Reading a nanobody interface against a Photobacterium leucine-rich repeat protein

The target, a leucine-rich repeat protein from Photobacterium (possibly one domain of it): MLRASFLITPLFFTCLHAYAGTDGFVYSKNPDGSENKNIIVDYIGKKKQVIIPNSVTKIGEGAFLGNDLTSITIPNSVTNIGGYAFSKNNLT

The starting binder, a nanobody: EVQLVESGGGLVQAGGSLRLSCAASGSTSNSYGMGWYRQAPGKQRVVVASIFDSGLTIYSNSVKGRFTISRDNAKNTVYLQMNSLKPEDTAVYYCWLQDRYSRDYWGQGTQVTVSS

Modelled complex:
Amino acid sequence: MLRASFLITPLFFTCLHAYAGTDGFVYSKNPDGSENKNIIVDYIGKKKQVIIPNSVTKIGEGAFLGNDLTSITIPNSVTNIGGYAFSKNNLT
Amino acid sequence: EVQLVESGGGLVQAGGSLRLSCAASGSTSNSYGMGWYRQAPGKQRVVVASIFDSGLTIYSNSVKGRFTISRDNAKNTVYLQMNSLKPEDTAVYYCWLQDRYSRDYWGQGTQVTVSS
């Protein structure tokens, strides 16, 4: 049953479970499908004041687009902010 | 084309303050974002603080509470007020601008040296 469930509903549920337990950051994927936690590519959290994890070195294009953010704190390891990464925030 | 001119760097004792200025000129001086990066010897250039057209400010965790970024839109100028300086803040500080086409522009850099 579990192996058949795994084959039918693959790691997508496992990824969703781990995803639901996170602070809403979406990371880039390595070729093997695992997360590359050095690169944020999207934010689906609800917080308006965000602290980016210490593992992050790059903030991807549009990563925080349209999230109504009021503040963001980044680690001292970030070397790159992609285009439009923080556009359409603080619009109220 | 965008041109960035920095000023305000120098030598200061630990605990002191400096204010950096960066004037932008050219066709896209008030694009999506402006800010400051820094590069210590042998290290990669990293974000210090940024201010965006929405008014959103971001700070590196190493400078939050000590540094303040602000912008004077009439002068197309961004400022970095640096208080409570530490020797670890020693670096070349670069002004940064990102335009509406996601192109990055850089100043030539200004040296900040904090002596213990």
């Amino acid at each position: 049953m579990l192996r058949a469930s795994f084959l039918i509903t693959p790691l997508f549920f496992t990824c969703l479970h781990a995803y639901a337990g996170t602070d809403g950051f979406v990371y880039s994927k390595n070729p093997d499908g695992s997360e590359n936690k050095n690169i944020i590519v999207d934010y689906i959290g609800k917080k308006k004041q965000v602290i980016i994890p210490n593992s992050v070195t790059k903030i991807g294009e549009g990563a925080f687009l349209g999230n109504d953010l009021t503040s963001i704190t980044i680690p001292n390891s970030v070397t790159n902010i992609g285009g439009y990464a923080f556009s359409k925030n603080n619009l109220t | 084309e965008v041109q960035l001119v920095e000023s305000g760097g120098g030598l200061v004792q630990a605990g002191g303050s400096l204010r950096l200025s960066c004037a932008a000129s050219g066709s896209t001086s008030n694009s999506y974002g402006m800010g400051w990066y820094r590069q210590a010897p042998g290290k990669q250039r990293v974000v210090v603080a940024s201010i965006f057209d929405s008014g959103l400010t971001i700070y590196s965790n190493s400078v939050k509470g000590r540094f303040t970024i602000s912008r004077d839109n009439a002068k197309n100028t961004v400022y970095l007020q640096m208080n409570s300086l530490k020797p670890e803040d020693t670096a070349v500080y670069y002004c940064w601008l990102q335009d509406r086409y996601s192109r990055d522009y850089w100043g030539q850099g200004t040296q900040v040296t904090v002596s213990s």

Residues are numbered sequentially along each chain, not by an antibody scheme. Every structure and outcome here is a computed prediction, not a laboratory measurement.

The site is a strand at target residues S71 to I74 and the loops around it. The binder's Y59 and N61 make backbone hydrogen bonds with target I74, and its V47 does so with target V78. Binder F52, L56 and I58 gather around target F86, while binder Y32 and R100 meet target Y84. Each variant is compared with the baseline, the best design so far.

Problem. Does F52I/S54Y/I58L improve predicted binding to the target?

Solution. No, it is a large regression, with no reliable placement on the target. Binder F52 and I58 both touched target F86, so reshaping them together may spoil the fit. A bulky tyrosine at 54 could also interfere.

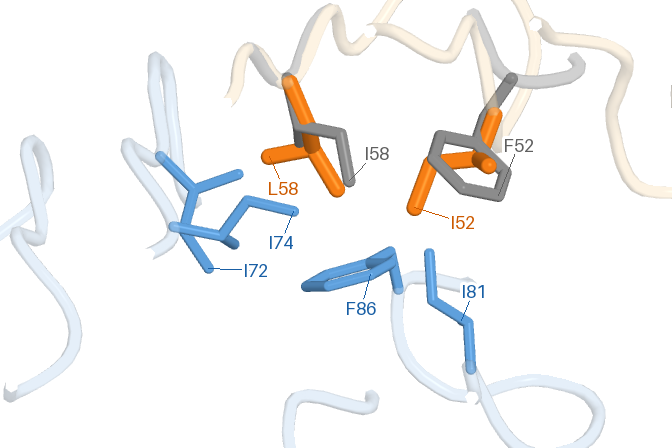
I58L and F52I overlaid on the baseline pose near target I72, I74, I81 and F86, with old side chains gray, new ones orange and target residues blue. Dashes in these pictures mark polar contacts in a single prediction; some don't hold up in repeat predictions, and the text doesn't count them.

Problem. Would Y32R/F52L/S102L tighten or loosen the modelled grip?

Solution. Loosen it greatly, leaving the binding position uncertain. The binder gives up the aromatic rings that met target Y84 and F86, while S102 had only grazed the target. The individual effects cannot be separated.

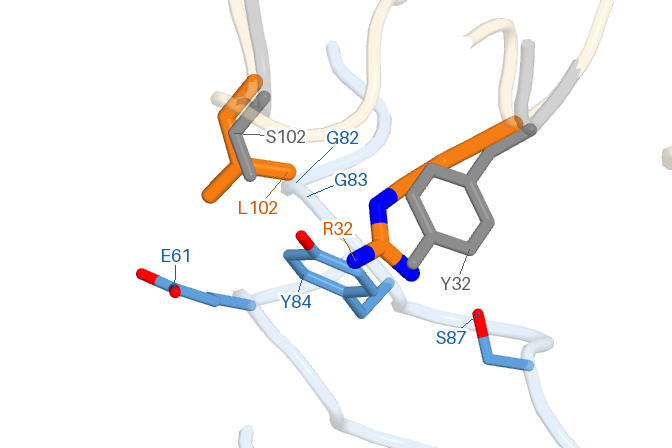
Y32R and S102L overlaid on the baseline pose near target E61, G83 and Y84.

Problem. Would Y32R/Y59L/Q98I be preferred over the baseline?

Solution. No, the baseline is predicted to bind far better, and the variant finds no dependable pose. Binder Q98 hydrogen-bonded to the backbone of target I81, which an isoleucine side chain cannot do. That is one possible cause among the three mutations.

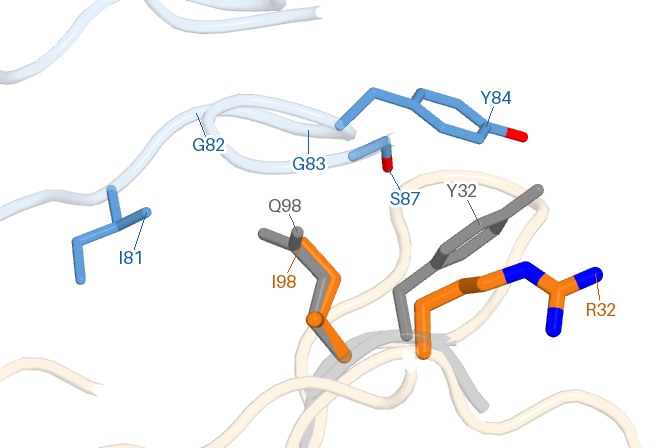
Y32R and Q98I overlaid on the baseline pose near target I81, G83 and Y84.

Problem. What is R100Y likely to do to binding?

Solution. Likely nothing, so the baseline stays. Binder residue 100 bonds to target Y84 through its own backbone, which tyrosine preserves. A new contact between binder S54 and target L91 brings no evident gain.

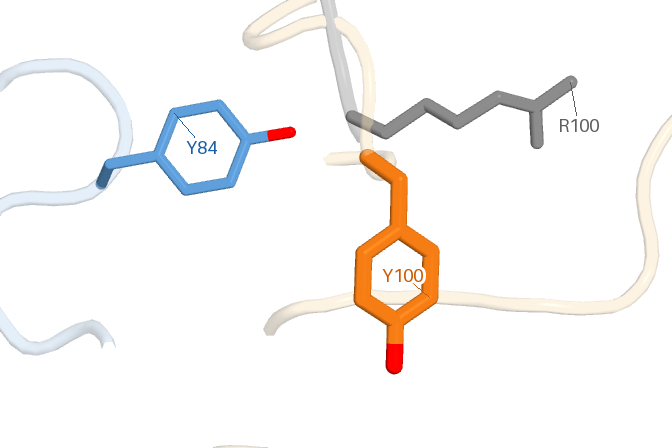
R100Y beside target Y84.

Problem. Suppose Y59Q/Y101W/S102D were introduced. What would happen to binding?

Solution. It would probably weaken sharply, and no trustworthy pose emerges. Binder Y59 bonded through its backbone, and Y101 and S102 only skimmed the target, so the old contacts do not explain the loss.

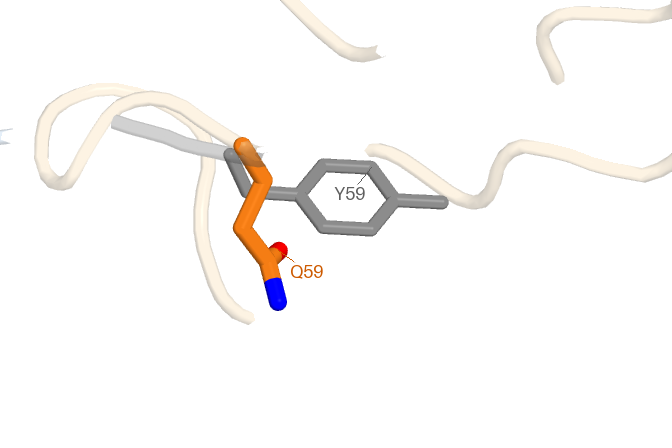
Y59Q, with no target residue close enough to be drawn.

Problem. Does Y32K/T57D/Y59F retain less predicted affinity than the baseline?

Solution. Yes, much less, and its placement is unresolved. Flexible, charged lysine may be a poor substitute for the binder ring against target Y84. Aspartate also puts a charge near target S71 and I72, which T57 merely brushed.

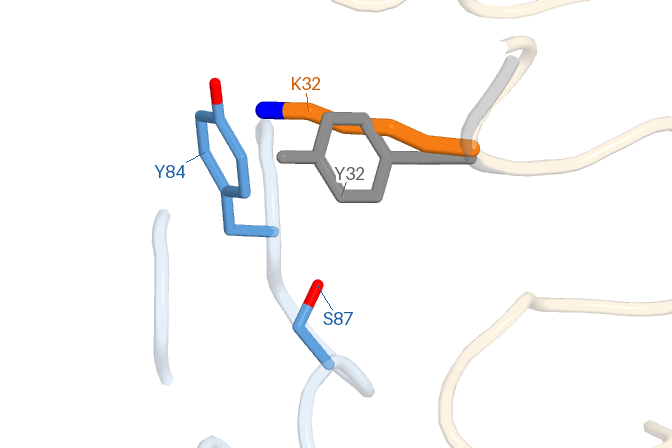
Y32K overlaid on the baseline pose near target Y84 and S87.

Problem. Does F52I/Y59R/Q98N represent an improvement in modelled binding?

Solution. No, a severe regression, without a credible docking position. Asparagine keeps the amide of binder Q98 but may be too short to reach the backbone of target I81. The binder also loses its ring against target F86.

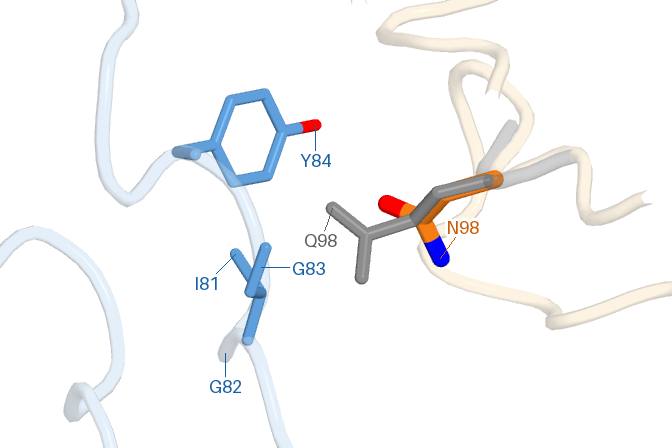
Q98N overlaid on the baseline pose near target I81, G82 and G83.

Problem. Would F52H/Y101S/R103K tighten or loosen the predicted grip?

Solution. Tighten it, and this becomes the baseline. Histidine keeps a flat ring against target F86 and also reaches target I81, while binder 101 and 103 make no lasting contact. Binder D53 gains a hydrogen bond to target S87, and binder V46 meets target S77. The bonds from binder N61 to target N76 and binder R100 to target Y84 disappear. F52H is the mutation most directly at the interface, but its effect is not isolated.

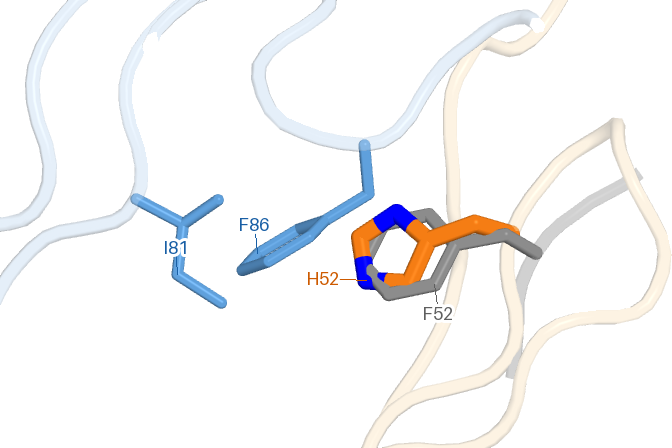
F52H beside target I81 and F86.

Problem. Would S50T/L56S/Q98K be preferred for engaging the target?

Solution. No, the baseline is expected to bind much better. Binder L56 lay across target L69, T70, S71 and F86, whereas the small, polar serine bonds to target L91 instead. Lysine at 98 rests against target G82 and G83 without glutamine's hydrogen bonds, and binder D53 lets go of target S87. Binder 50 remains marginal.

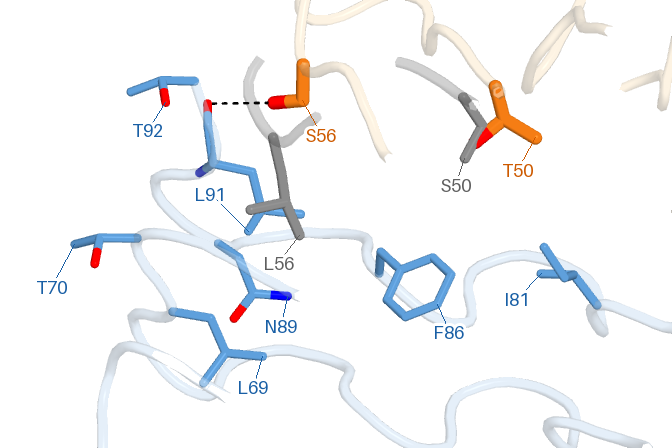
L56S and S50T among target L69, T70, I81, F86 and L91.

Problem. What is H52A/S54L/Y59N likely to do to binding?

Solution. Likely diminish it greatly. Alanine still touches target F86, but neither it nor binder W96 holds target I81. Leucine at 54 trades a hydrogen bond to target N89 for contact with target K88. The backbone bonds of binder 59 survive, so they alone appear insufficient.

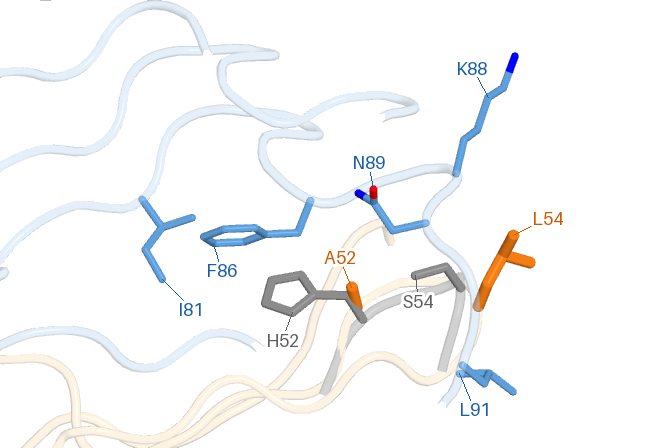
S54L and H52A near target I81, F86, K88 and N89.

Problem. Suppose I58V were introduced. What would happen to binding?

Solution. It would likely improve, and the mutation is carried forward. Valine touches the same target I72, I74 and F86, so the contacts do not explain the gain. Perhaps a branched side chain one carbon smaller sits more comfortably in this hydrophobic patch.

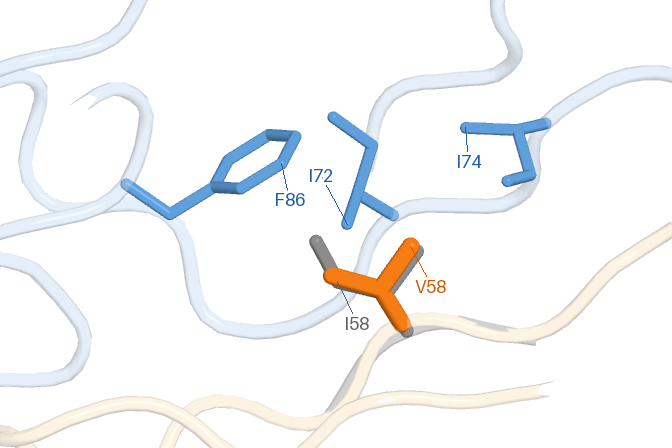
I58V against target I72, I74 and F86.

Problem. Does S29V/Y32T/S54G retain less predicted affinity than the baseline?

Solution. No, it holds more and becomes the new baseline. Threonine keeps contact with target Y84, so binder 32 need not be aromatic. Binder R100 now leans on that tyrosine and regains its backbone bond to it, while binder Q98 loses its own bond there. Glycine gives up the bond to target N89, and binder V29 stays off the interface. The smaller residues may let the loops settle, though none earns the credit alone.

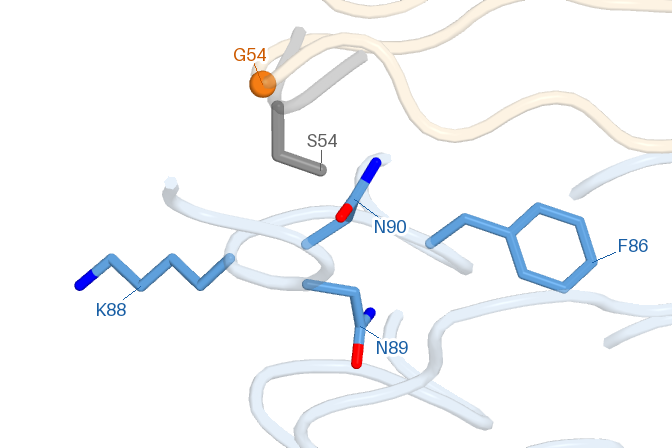
S54G near target F86, K88, N89 and N90.

Problem. Does G54L/L56G/R100H improve predicted binding?

Solution. No, it is a major regression. Glycine at 56 abandons leucine's contacts with target L69, T70, F86, N89 and N90, and leucine at 54 does not replace them. Binder Y59 loses its backbone bond to target I72. New hydrogen bonds, including one from binder H100 to target Y84, apparently fail to compensate.

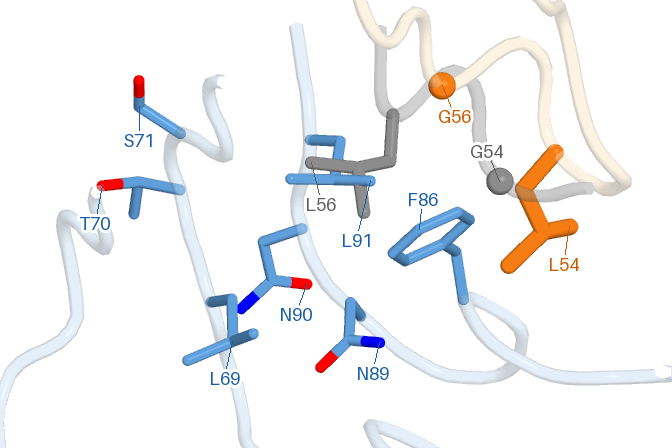
L56G and G54L near target L69, T70, F86, N89 and N90.

Problem. Would T32I/D53S/G54S tighten or loosen the modelled grip?

Solution. Loosen it considerably. Serine at 53 loses aspartate's hold on target S87, plausibly because it is shorter and uncharged. Isoleucine still meets target Y84, but binder R100 no longer leans on it. Serine at 54 only grazes target F86.

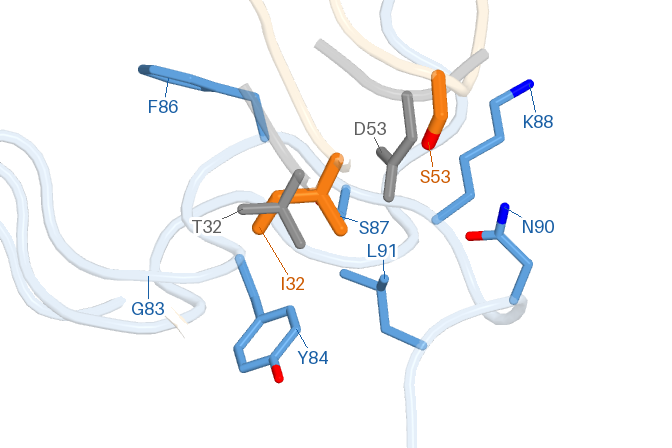
T32I and D53S near target Y84, F86 and S87.

Problem. Would T32S/V58L/Y59W be preferred over the baseline?

Solution. No, the baseline is predicted to bind far better. Serine at 32 loses target Y84, and leucine at 58 loses target I72. Binder W59 keeps its backbone bonds, but binder V47 separates from target V78. This suggests a shifted fit that new bonds to target T79 and N90 do not repay.

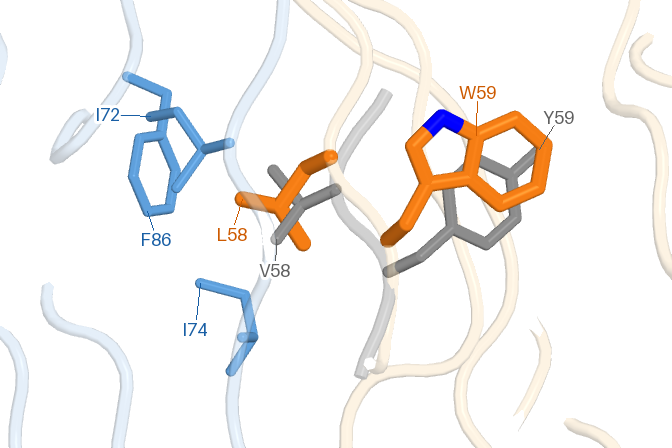
V58L and Y59W near target I72, I74 and F86.

Problem. What is H52L/Q98S/R100V likely to do to binding?

Solution. Likely diminish it drastically, with no convincing pose. The binder loses its ring against target F86, its amide at target I81 and its long side chain along target Y84. Any of these could matter.

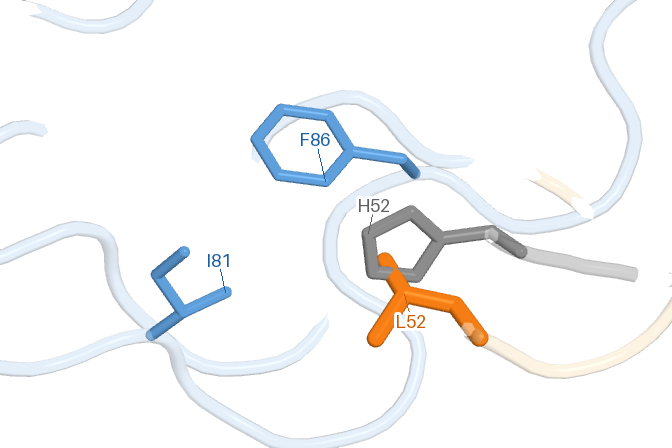
H52L beside target I81 and F86.

Problem. Suppose H52E/V58I/D104S were introduced. What would happen to binding?

Solution. It would probably weaken a great deal. Glutamate still touches target F86, but a negative charge is a poor match for that nonpolar ring. Isoleucine keeps valine's contacts while undoing an earlier gain, and binder 104 has none. Binder D53 loses its bond to target S87, and binder L56 leaves target L69 and N89.

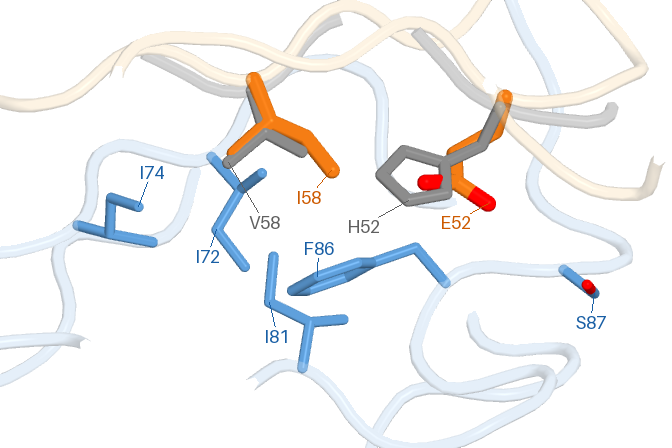
V58I and H52E near target I72, I74, I81 and F86.

Problem. Does T32D/W96Y/R100N retain less predicted affinity than the baseline?

Solution. Yes, far less. Tyrosine at 96 scarcely reaches target I81, where the larger tryptophan rested. Asparagine keeps the backbone bond to target Y84 but not arginine's side-chain contact, and aspartate puts a charge against that ring. Binder D53 again loses its bond to target S87.

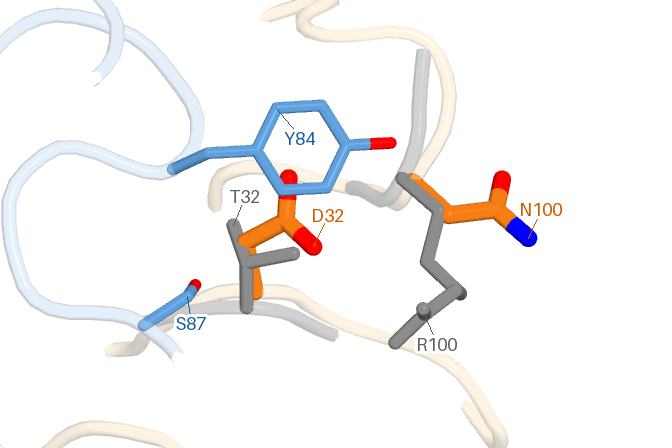
T32D and R100N near target Y84 and S87.

The best design carries S29V/Y32T/F52H/S54G/I58V/Y101S/R103K. It is predicted to bind far better than the start, with a confidently modelled interface.

Its sequence: EVQLVESGGGLVQAGGSLRLSCAASGSTVNSTGMGWYRQAPGKQRVVVASIHDGGLTVYSNSVKGRFTISRDNAKNTVYLQMNSLKPEDTAVYYCWLQDRSSKDYWGQGTQVTVSS

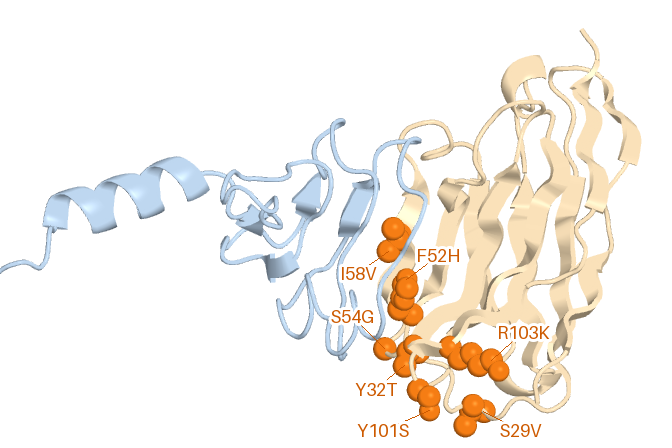
The final complex, with the target pale blue, the binder pale orange and side chains that differ from the start as orange spheres.

The predictions favor a binder that pairs its backbone with the target, through V47 with target V78, Y59 with target I72 and I74, and N61 with target I74. Binder Q44, V46 and K64 add framework contacts. Around target F86, they favor a compact ring at binder 52, leucine at 56 and valine at 58, the only gain traced to a single mutation.

Along the target's loops, the favored binder offers D53 to target S87, the large W96 ring and the Q98 amide to target I81, and T32 and R100 to target Y84. Tyrosine at 100 is tolerated in the starting design, and glycine suits binder 54 in the final one.

The predictions discourage charge at binder 32, loss of the ring at 52, bulk at 54, shrinking 56, and replacing D53, Y59, W96 or Q98. Each of these appears only alongside other mutations, so they are cautions rather than isolated effects.